The target was the HD/PDEase domain-containing protein from Eubacteriales.

Target sequence: MSDFIDALKIAEKYYNKDAFYHAVRVTVNVANNNLIPVDKLDDCIVLALMHDLLEDTDFNLEDYNGCFNYRVETCLNLITKNKEDTYEQYLNKIKENYINYPEAYLVKLADVKDHLTQIETLTDELKEKYLKALPCLL

Starting nanobody, numbered sequentially along its chain: QVQLQESGGGLVQPGGSLRLSCAASGSTSSIFSMGWYRQAPGKQRELVAAITRSGSIDYADSVKGRFTISRDNAKNTVYLQMNSLKPEDTAVYYCTALDSRTRSFYWGQGTQVTVSS

Co-folded model of the target and the binder:
Amino acid sequence: MSDFIDALKIAEKYYNKDAFYHAVRVTVNVANNNLIPVDKLDDCIVLALMHDLLEDTDFNLEDYNGCFNYRVETCLNLITKNKEDTYEQYLNKIKENYINYPEAYLVKLADVKDHLTQIETLTDELKEKYLKALPCLL
Amino acid sequence: QVQLQESGGGLVQPGGSLRLSCAASGSTSSIFSMGWYRQAPGKQRELVAAITRSGSIDYADSVKGRFTISRDNAKNTVYLQMNSLKPEDTAVYYCTALDSRTRSFYWGQGTQVTVSS
Repeated sequence: MSDFIDALKIAEKYYNKDAFYHAVRVTVNVANNNLIPVDKLDDCIVLALMHDLLEDTDFNLEDYNGCFNYRVETCLNLITKNKEDTYEQYLNKIKENYINYPEAYLVKLADVKDHLTQIETLTDELKEKYLKALPCLL
Repeated sequence: QVQLQESGGGLVQPGGSLRLSCAASGSTSSIFSMGWYRQAPGKQRELVAAITRSGSIDYADSVKGRFTISRDNAKNTVYLQMNSLKPEDTAVYYCTALDSRTRSFYWGQGTQVTVSS
């Protein structure tokens, strides 16, 4: 519970409006996914709120020592795209780590699904990107 | 690149203890976390224990209370103290490091731990 509240406060502080609503929608998708194991659900919810913070904002995990557990911090690194990777390379890293860190995979899948359902922002280029992402993840 | 060198494995009787060490070398300035995974024959590689630079720790449920991970950031070395060893702890133990620059895990060659009477 406190990890969720901390994540929500950080999300409000760092995300712009559109990024914040995206993060909340992904969090709801995760929370409603009955296939996520019960023992991983809380970490997936926290991760969903935070999943774009390292990639899109000035957020720094080291400023928040003690706020998040090891799995959340690790999966936040894994779900953040390295600029040197192609999108396919990035998704393959998440998939390859599924056995040990399924949280990053489950949240990324929810992320891709959110993008595919947001028709007002889904350009043809973004549609192609996310339609290619589903086969890599599935 | 990060290179990892494990040491400390071996054969031990049930109830015994071992201490694993792993030193990282190469491009170590962006190592976010270090840890230990294990793989028994015919099983998937599983997390045993890991520790971040800031000191956040995770243990597999099966080793909580028996294993202790620690890290010397100055030496880029992680240690795993394994007490009260059981036959089901038998596996190859791999040192790992997660690098925050590449967002990738690097793996050592592994060290065998065998718990048998």

All structures and binding effects here are computed estimates that only experiments could confirm.

## Variant 1: T52G and F105Q

The binder was modified through T52G and F105Q, and its predicted affinity fell sharply. Its CDR2 residue T52 had rested against target Y70, and its CDR3 residue F105 against target L78, N97 and Y101. Both changes removed nonpolar surface, a plausible cost, but the new complex was too uncertain to interpret.

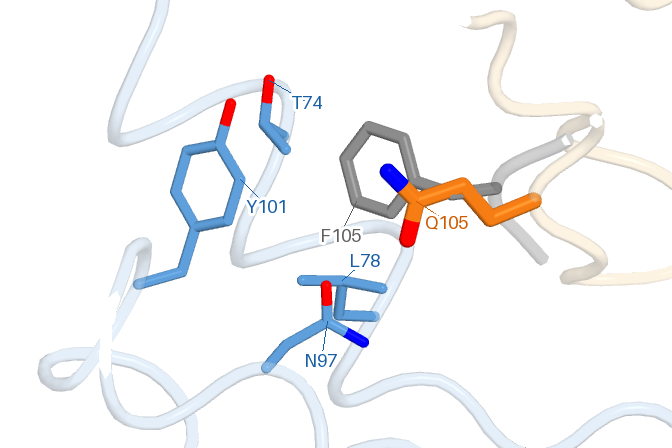
F105Q near target L78, N97 and Y101, with the old side chain gray, the new one orange and target residues blue. In every panel, a dashed line is a polar contact in that particular model; the text counts only contacts that most of the models share.

## Variant 2: A50L and L98Q

With A50L and L98Q, the complex was predicted to be far less stable, and no reliable arrangement emerged. Binder A50 (CDR2) had touched target Y70, and L98 (CDR3) had lain against target T74 and N77. Leucine may have crowded the tyrosine, or glutamine may have been too polar for its site.

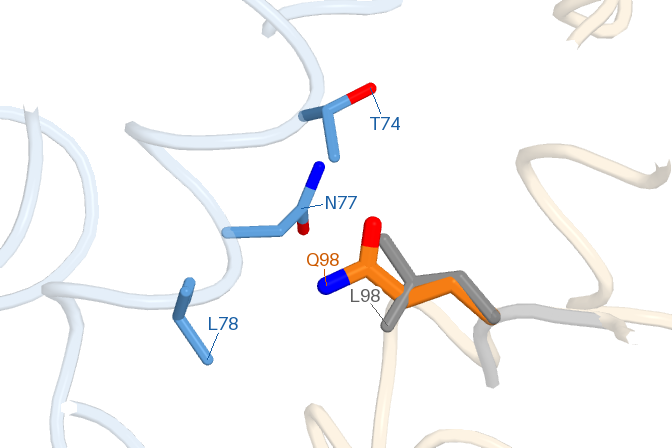
L98Q beside target T74, N77 and L78.

## Variant 3: T52P and F105A

With T52P and F105A, the binder's predicted hold loosened. Proline lost steady contact with the target, and alanine only grazed target L78 and N97. The binder shifted, bringing its S33 and Y37 against target Y70 while its S56 left that ring. These new contacts apparently could not replace the lost ones.

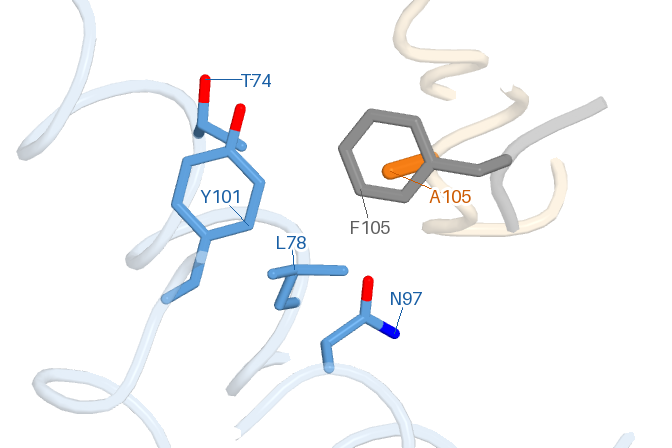
F105A with target L78, N97 and Y101.

## Variant 4: F32L and S33D

The changes F32L and S33D altered CDR1, and predicted affinity fell. Binder F32 had spanned target L61, E73 and N77, whereas leucine reached only L61. Aspartate touched target Y70 and hydrogen-bonded to T74, but brought negative charge close to E73. Repulsion, reduced packing and hydrogen bonds lost from binder S56 and T102 could all have contributed.

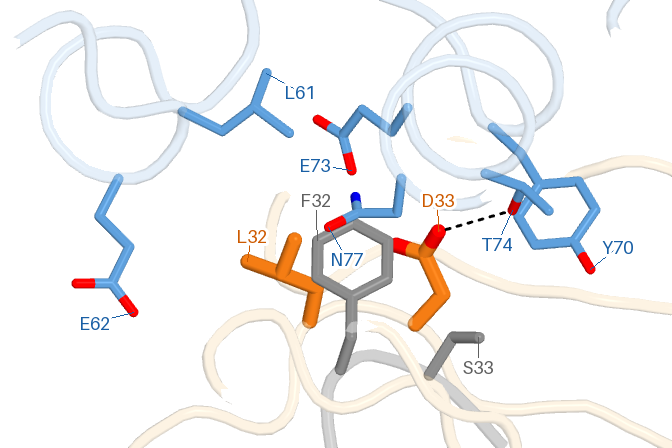
F32L and S33D near target L61, Y70, E73 and T74.

## Variant 5: F32P and T102S

Once the binder acquired F32P and T102S, the modelled complex became much less stable, with no dependable geometry. Binder T102 (CDR3) had bonded to target K93 through a backbone hydrogen bond, which serine could in principle retain. Proline, which removed the aromatic ring and constrained CDR1, was the likelier cause, though it was not tested alone.

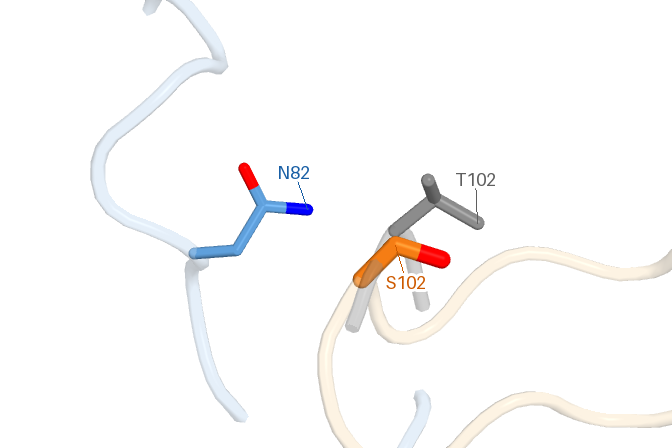
T102S near target N82.

## Variant 6: F32E and F105Y

With F32E and F105Y, the predicted hold weakened greatly, and the binder could not be placed reliably. Glutamate put a negative charge where the ring had met target L61 and the acidic E73. Tyrosine added a hydroxyl that may not have fitted near target L78 and Y101.

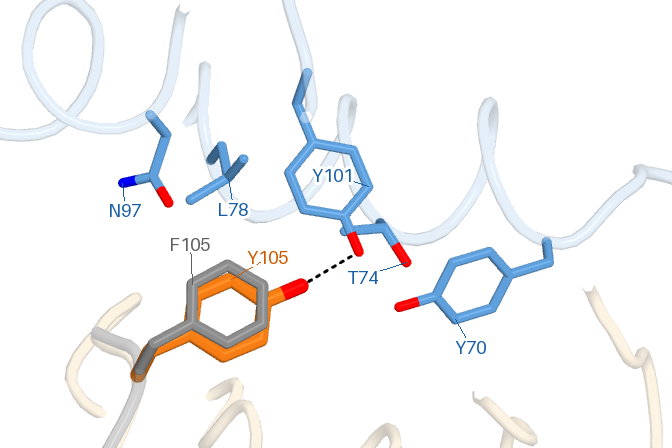
F105Y among target L78, N97 and Y101.

## Variant 7: R53M and F105Y

Pairing R53M with F105Y lowered predicted affinity steeply, again leaving the structure uncertain. Methionine could not preserve the salt bridge from binder R53 (CDR2) to target E62. F105Y had now appeared in two large losses, which cast suspicion on it without isolating its effect.

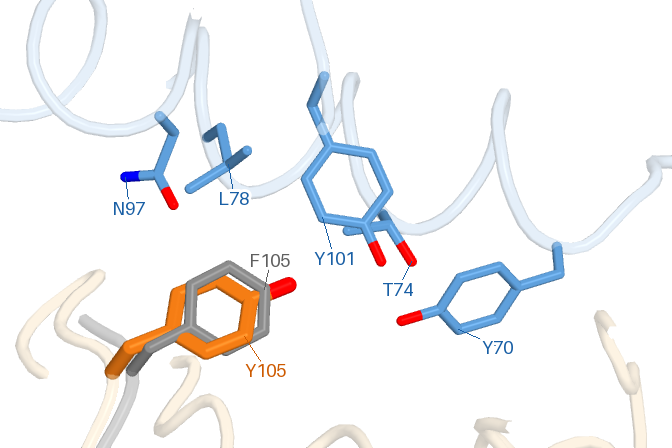
F105Y with target T74, L78 and Y101.

## Variant 8: A50F and S100K

Given A50F and S100K, the complex was expected to be far less stable, and no trustworthy model resulted. Binder S100 (CDR3) had only brushed target N77. As in variant 2, a bulky residue replaced binder A50, suggesting that there was little room beside target Y70.

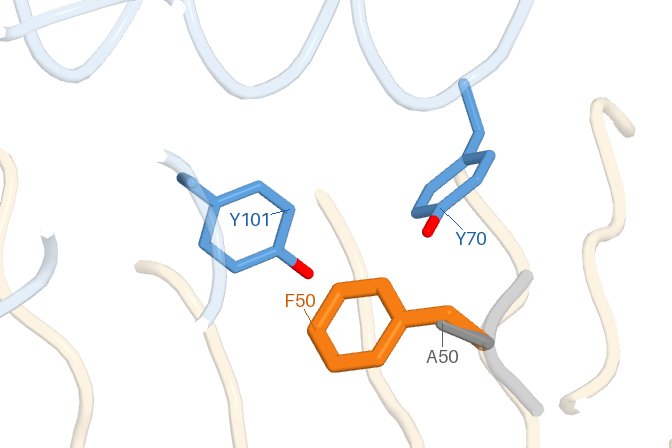
A50F near target Y70 and Y101.

## Variant 9: F32H and T102D

With F32H and T102D, the predicted hold was essentially unchanged. Histidine gave up packing against target L61 and N77 but kept a ring against E73 and hydrogen-bonded to it. Aspartate retained the backbone bond to target K93 and added one to N82, while binder S56 lost its bond to E73. Gains and losses seemingly balanced, and the starting design remained the baseline.

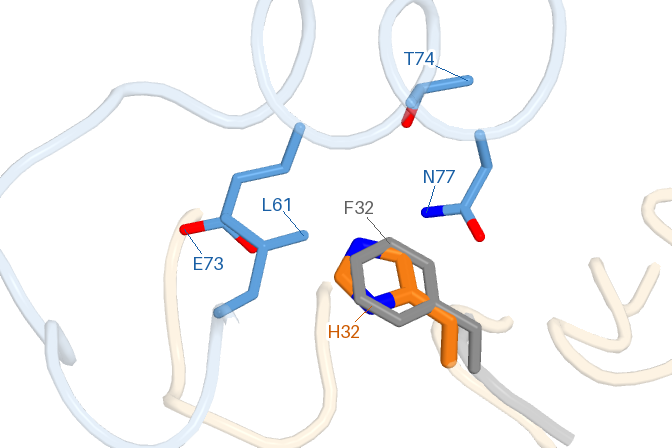
F32H beside target L61, E73 and N77.

## Variant 10: S33V and I57E

The binder was altered through S33V and I57E, and its computed affinity dropped markedly. Binder S33 (CDR1) and I57 (CDR2) had both only skimmed target Y70. Those faint contacts did not explain the loss, and the new complex was too poorly defined to help.

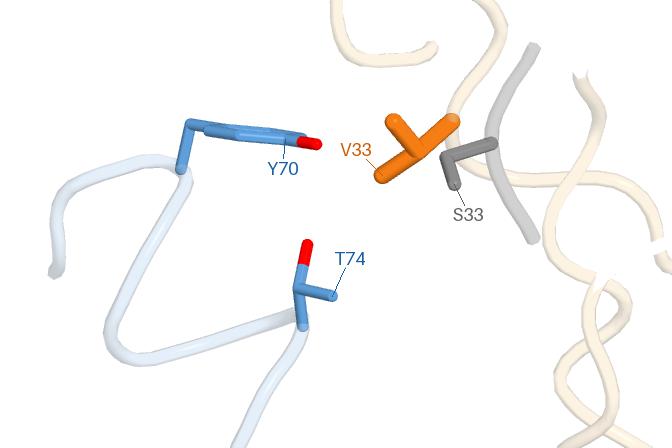
S33V near target Y70 and T74.

## Variant 11: T52S and R53N

With T52S and R53N, the complex was predicted to be more stable. Serine stayed against target Y70 and added a hydrogen bond to E73, as did nearby binder S54. Asparagine gave up the salt bridge and hardly reached target E62. Hydroxyls donating to the E73 carboxylate plausibly outweighed that loss, and this design became the baseline.

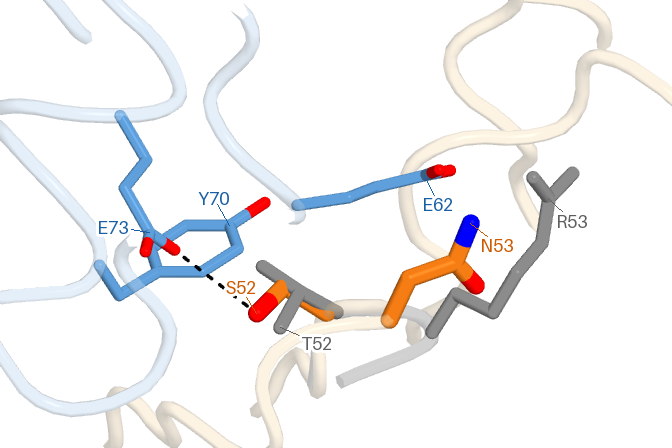
T52S and R53N with target E62, Y70 and E73.

## Variant 12: S52M and R103Y

With S52M and R103Y, the modelled hold loosened drastically, leaving no credible placement. Methionine added bulk beside target Y70 and removed the hydroxyl bonded to E73. Tyrosine replaced a CDR3 arginine that had hydrogen-bonded to target N77 and lain along T80 and N82. Either could have been responsible.

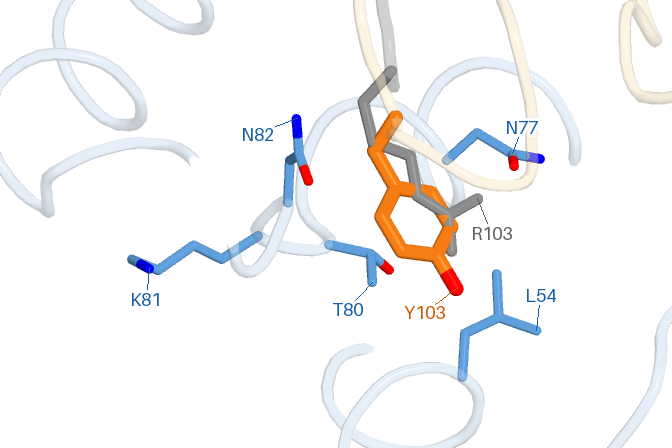
R103Y near target N77, T80 and N82.

## Variant 13: S54A and D99S

The changes S54A and D99S raised predicted affinity. Binder residue 54 traded its contact with target N65 and its bond to E73 for packing against L61 and a backbone-to-backbone hydrogen bond with G66. Binder N53 now bonded to target E62, while S99 (CDR3) only grazed N77. CDR2 may have seated better, although removing the aspartate's charge could also have helped. Both changes entered the baseline.

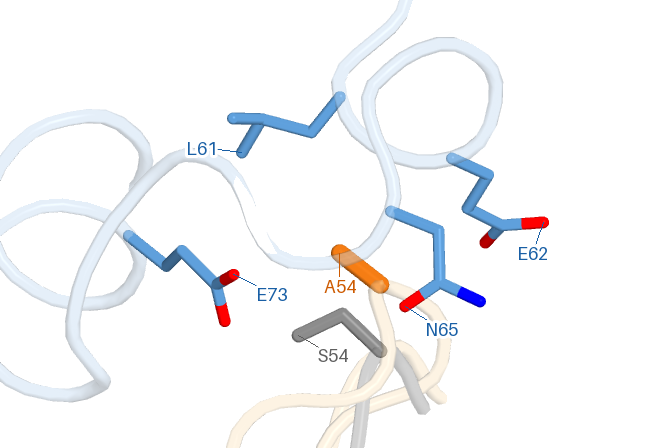
S54A among target L61, E62, N65 and E73.

## Variant 14: I51E and S56G

After I51E and S56G, both in CDR2, the modelled complex was more stable. Binder residue 51 made no steady target contact before or after. Glycine lost serine's packing against target Y70 but reached E73 through a backbone hydrogen bond. Its flexibility may have helped, though the contacts did not clearly explain the gain. Both changes were carried forward.

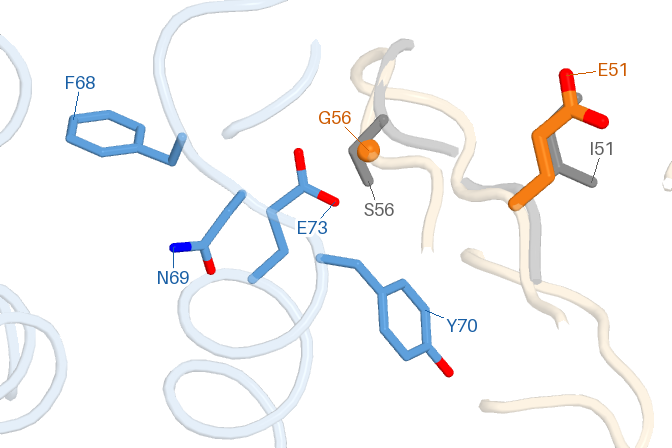
S56G and I51E, with target Y70 and E73.

## Variant 15: G56S and R103Y

With G56S and R103Y, the predicted hold stayed about the same, so the baseline stood. Serine touched target N69 and Y70 and bonded to E73. Tyrosine lost the hydrogen bond to target N77 but lay along N77, T80, K81 and N82. It also made a backbone bond to target K93, whose bonds to binder T102 and S104 disappeared. This tolerance pointed toward S52M as the problem in variant 12, although the baselines differed.

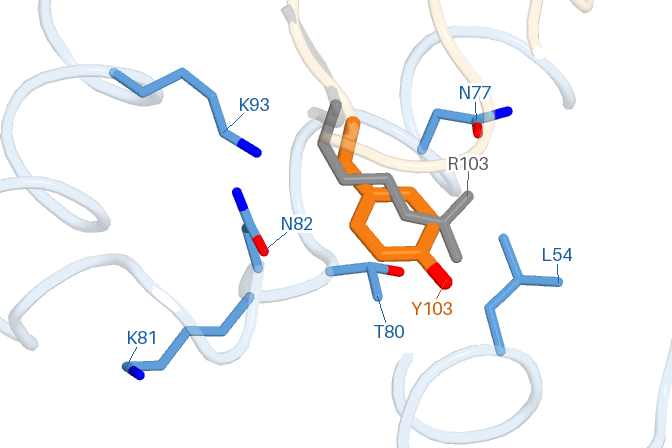
R103Y along target N77, T80, K81, N82 and K93.

## Variant 16: G56A and R101T

The binder was modified through G56A and R101T, and its predicted affinity held steady. Alanine exchanged the backbone bond to target E73 for contact with N69 and Y70, perhaps an even trade. Binder residue 101 (CDR3) remained on the fringe of target N82. Neither change was kept.

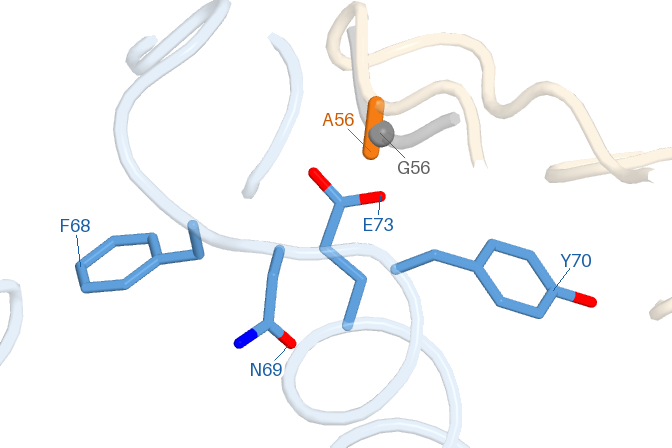
G56A beside target N69, Y70 and E73.

## What the predictions favored

The best design was variant 14, carrying I51E, T52S, R53N, S54A, S56G and D99S. It had a confidently modelled interface and far stronger predicted binding than the start.

Final sequence: QVQLQESGGGLVQPGGSLRLSCAASGSTSSIFSMGWYRQAPGKQRELVAAESNAGGIDYADSVKGRFTISRDNAKNTVYLQMNSLKPEDTAVYYCTALSSRTRSFYWGQGTQVTVSS

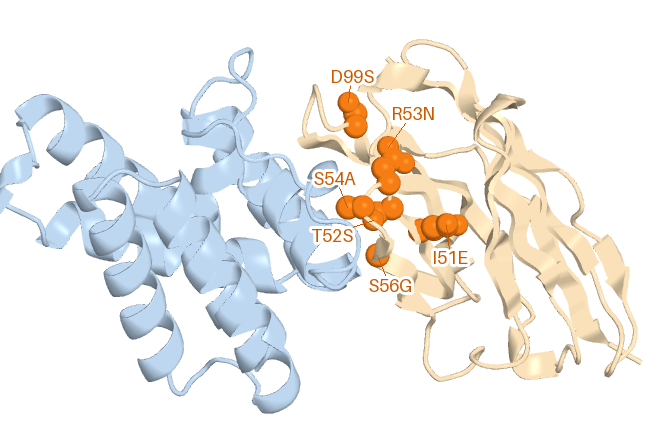
The final complex, with the target pale blue, the binder pale orange and changed side chains as orange spheres.

The predictions favored a compact CDR2 offering hydrogen bonds to the target's acidic residues: binder S52 and G56 to E73, and N53 to E62. Binder A54 met target L61 and G66, while A50 and D58 lay against Y70. Position 56 accepted glycine, alanine or serine.

Nonpolar side chains supplied much of the packing: binder F32 against target L61 and E73, L98 against T74 and N77, and F105 against T74, L78 and Y101. Histidine was tolerated at 32, but every variant replacing L98 or F105 fared worse. Binder Y37 hydrogen-bonded to target Y101, T102 and S104 to K93, and R103 to N77, with some latitude at 102 and 103.

The predictions argued against bulk at binder positions 50 and 52, negative charge at 32 or 33 near target E73, proline at 32 or 52, and replacing L98 or F105. Because changes always came in pairs, each of these preferences remained an inference.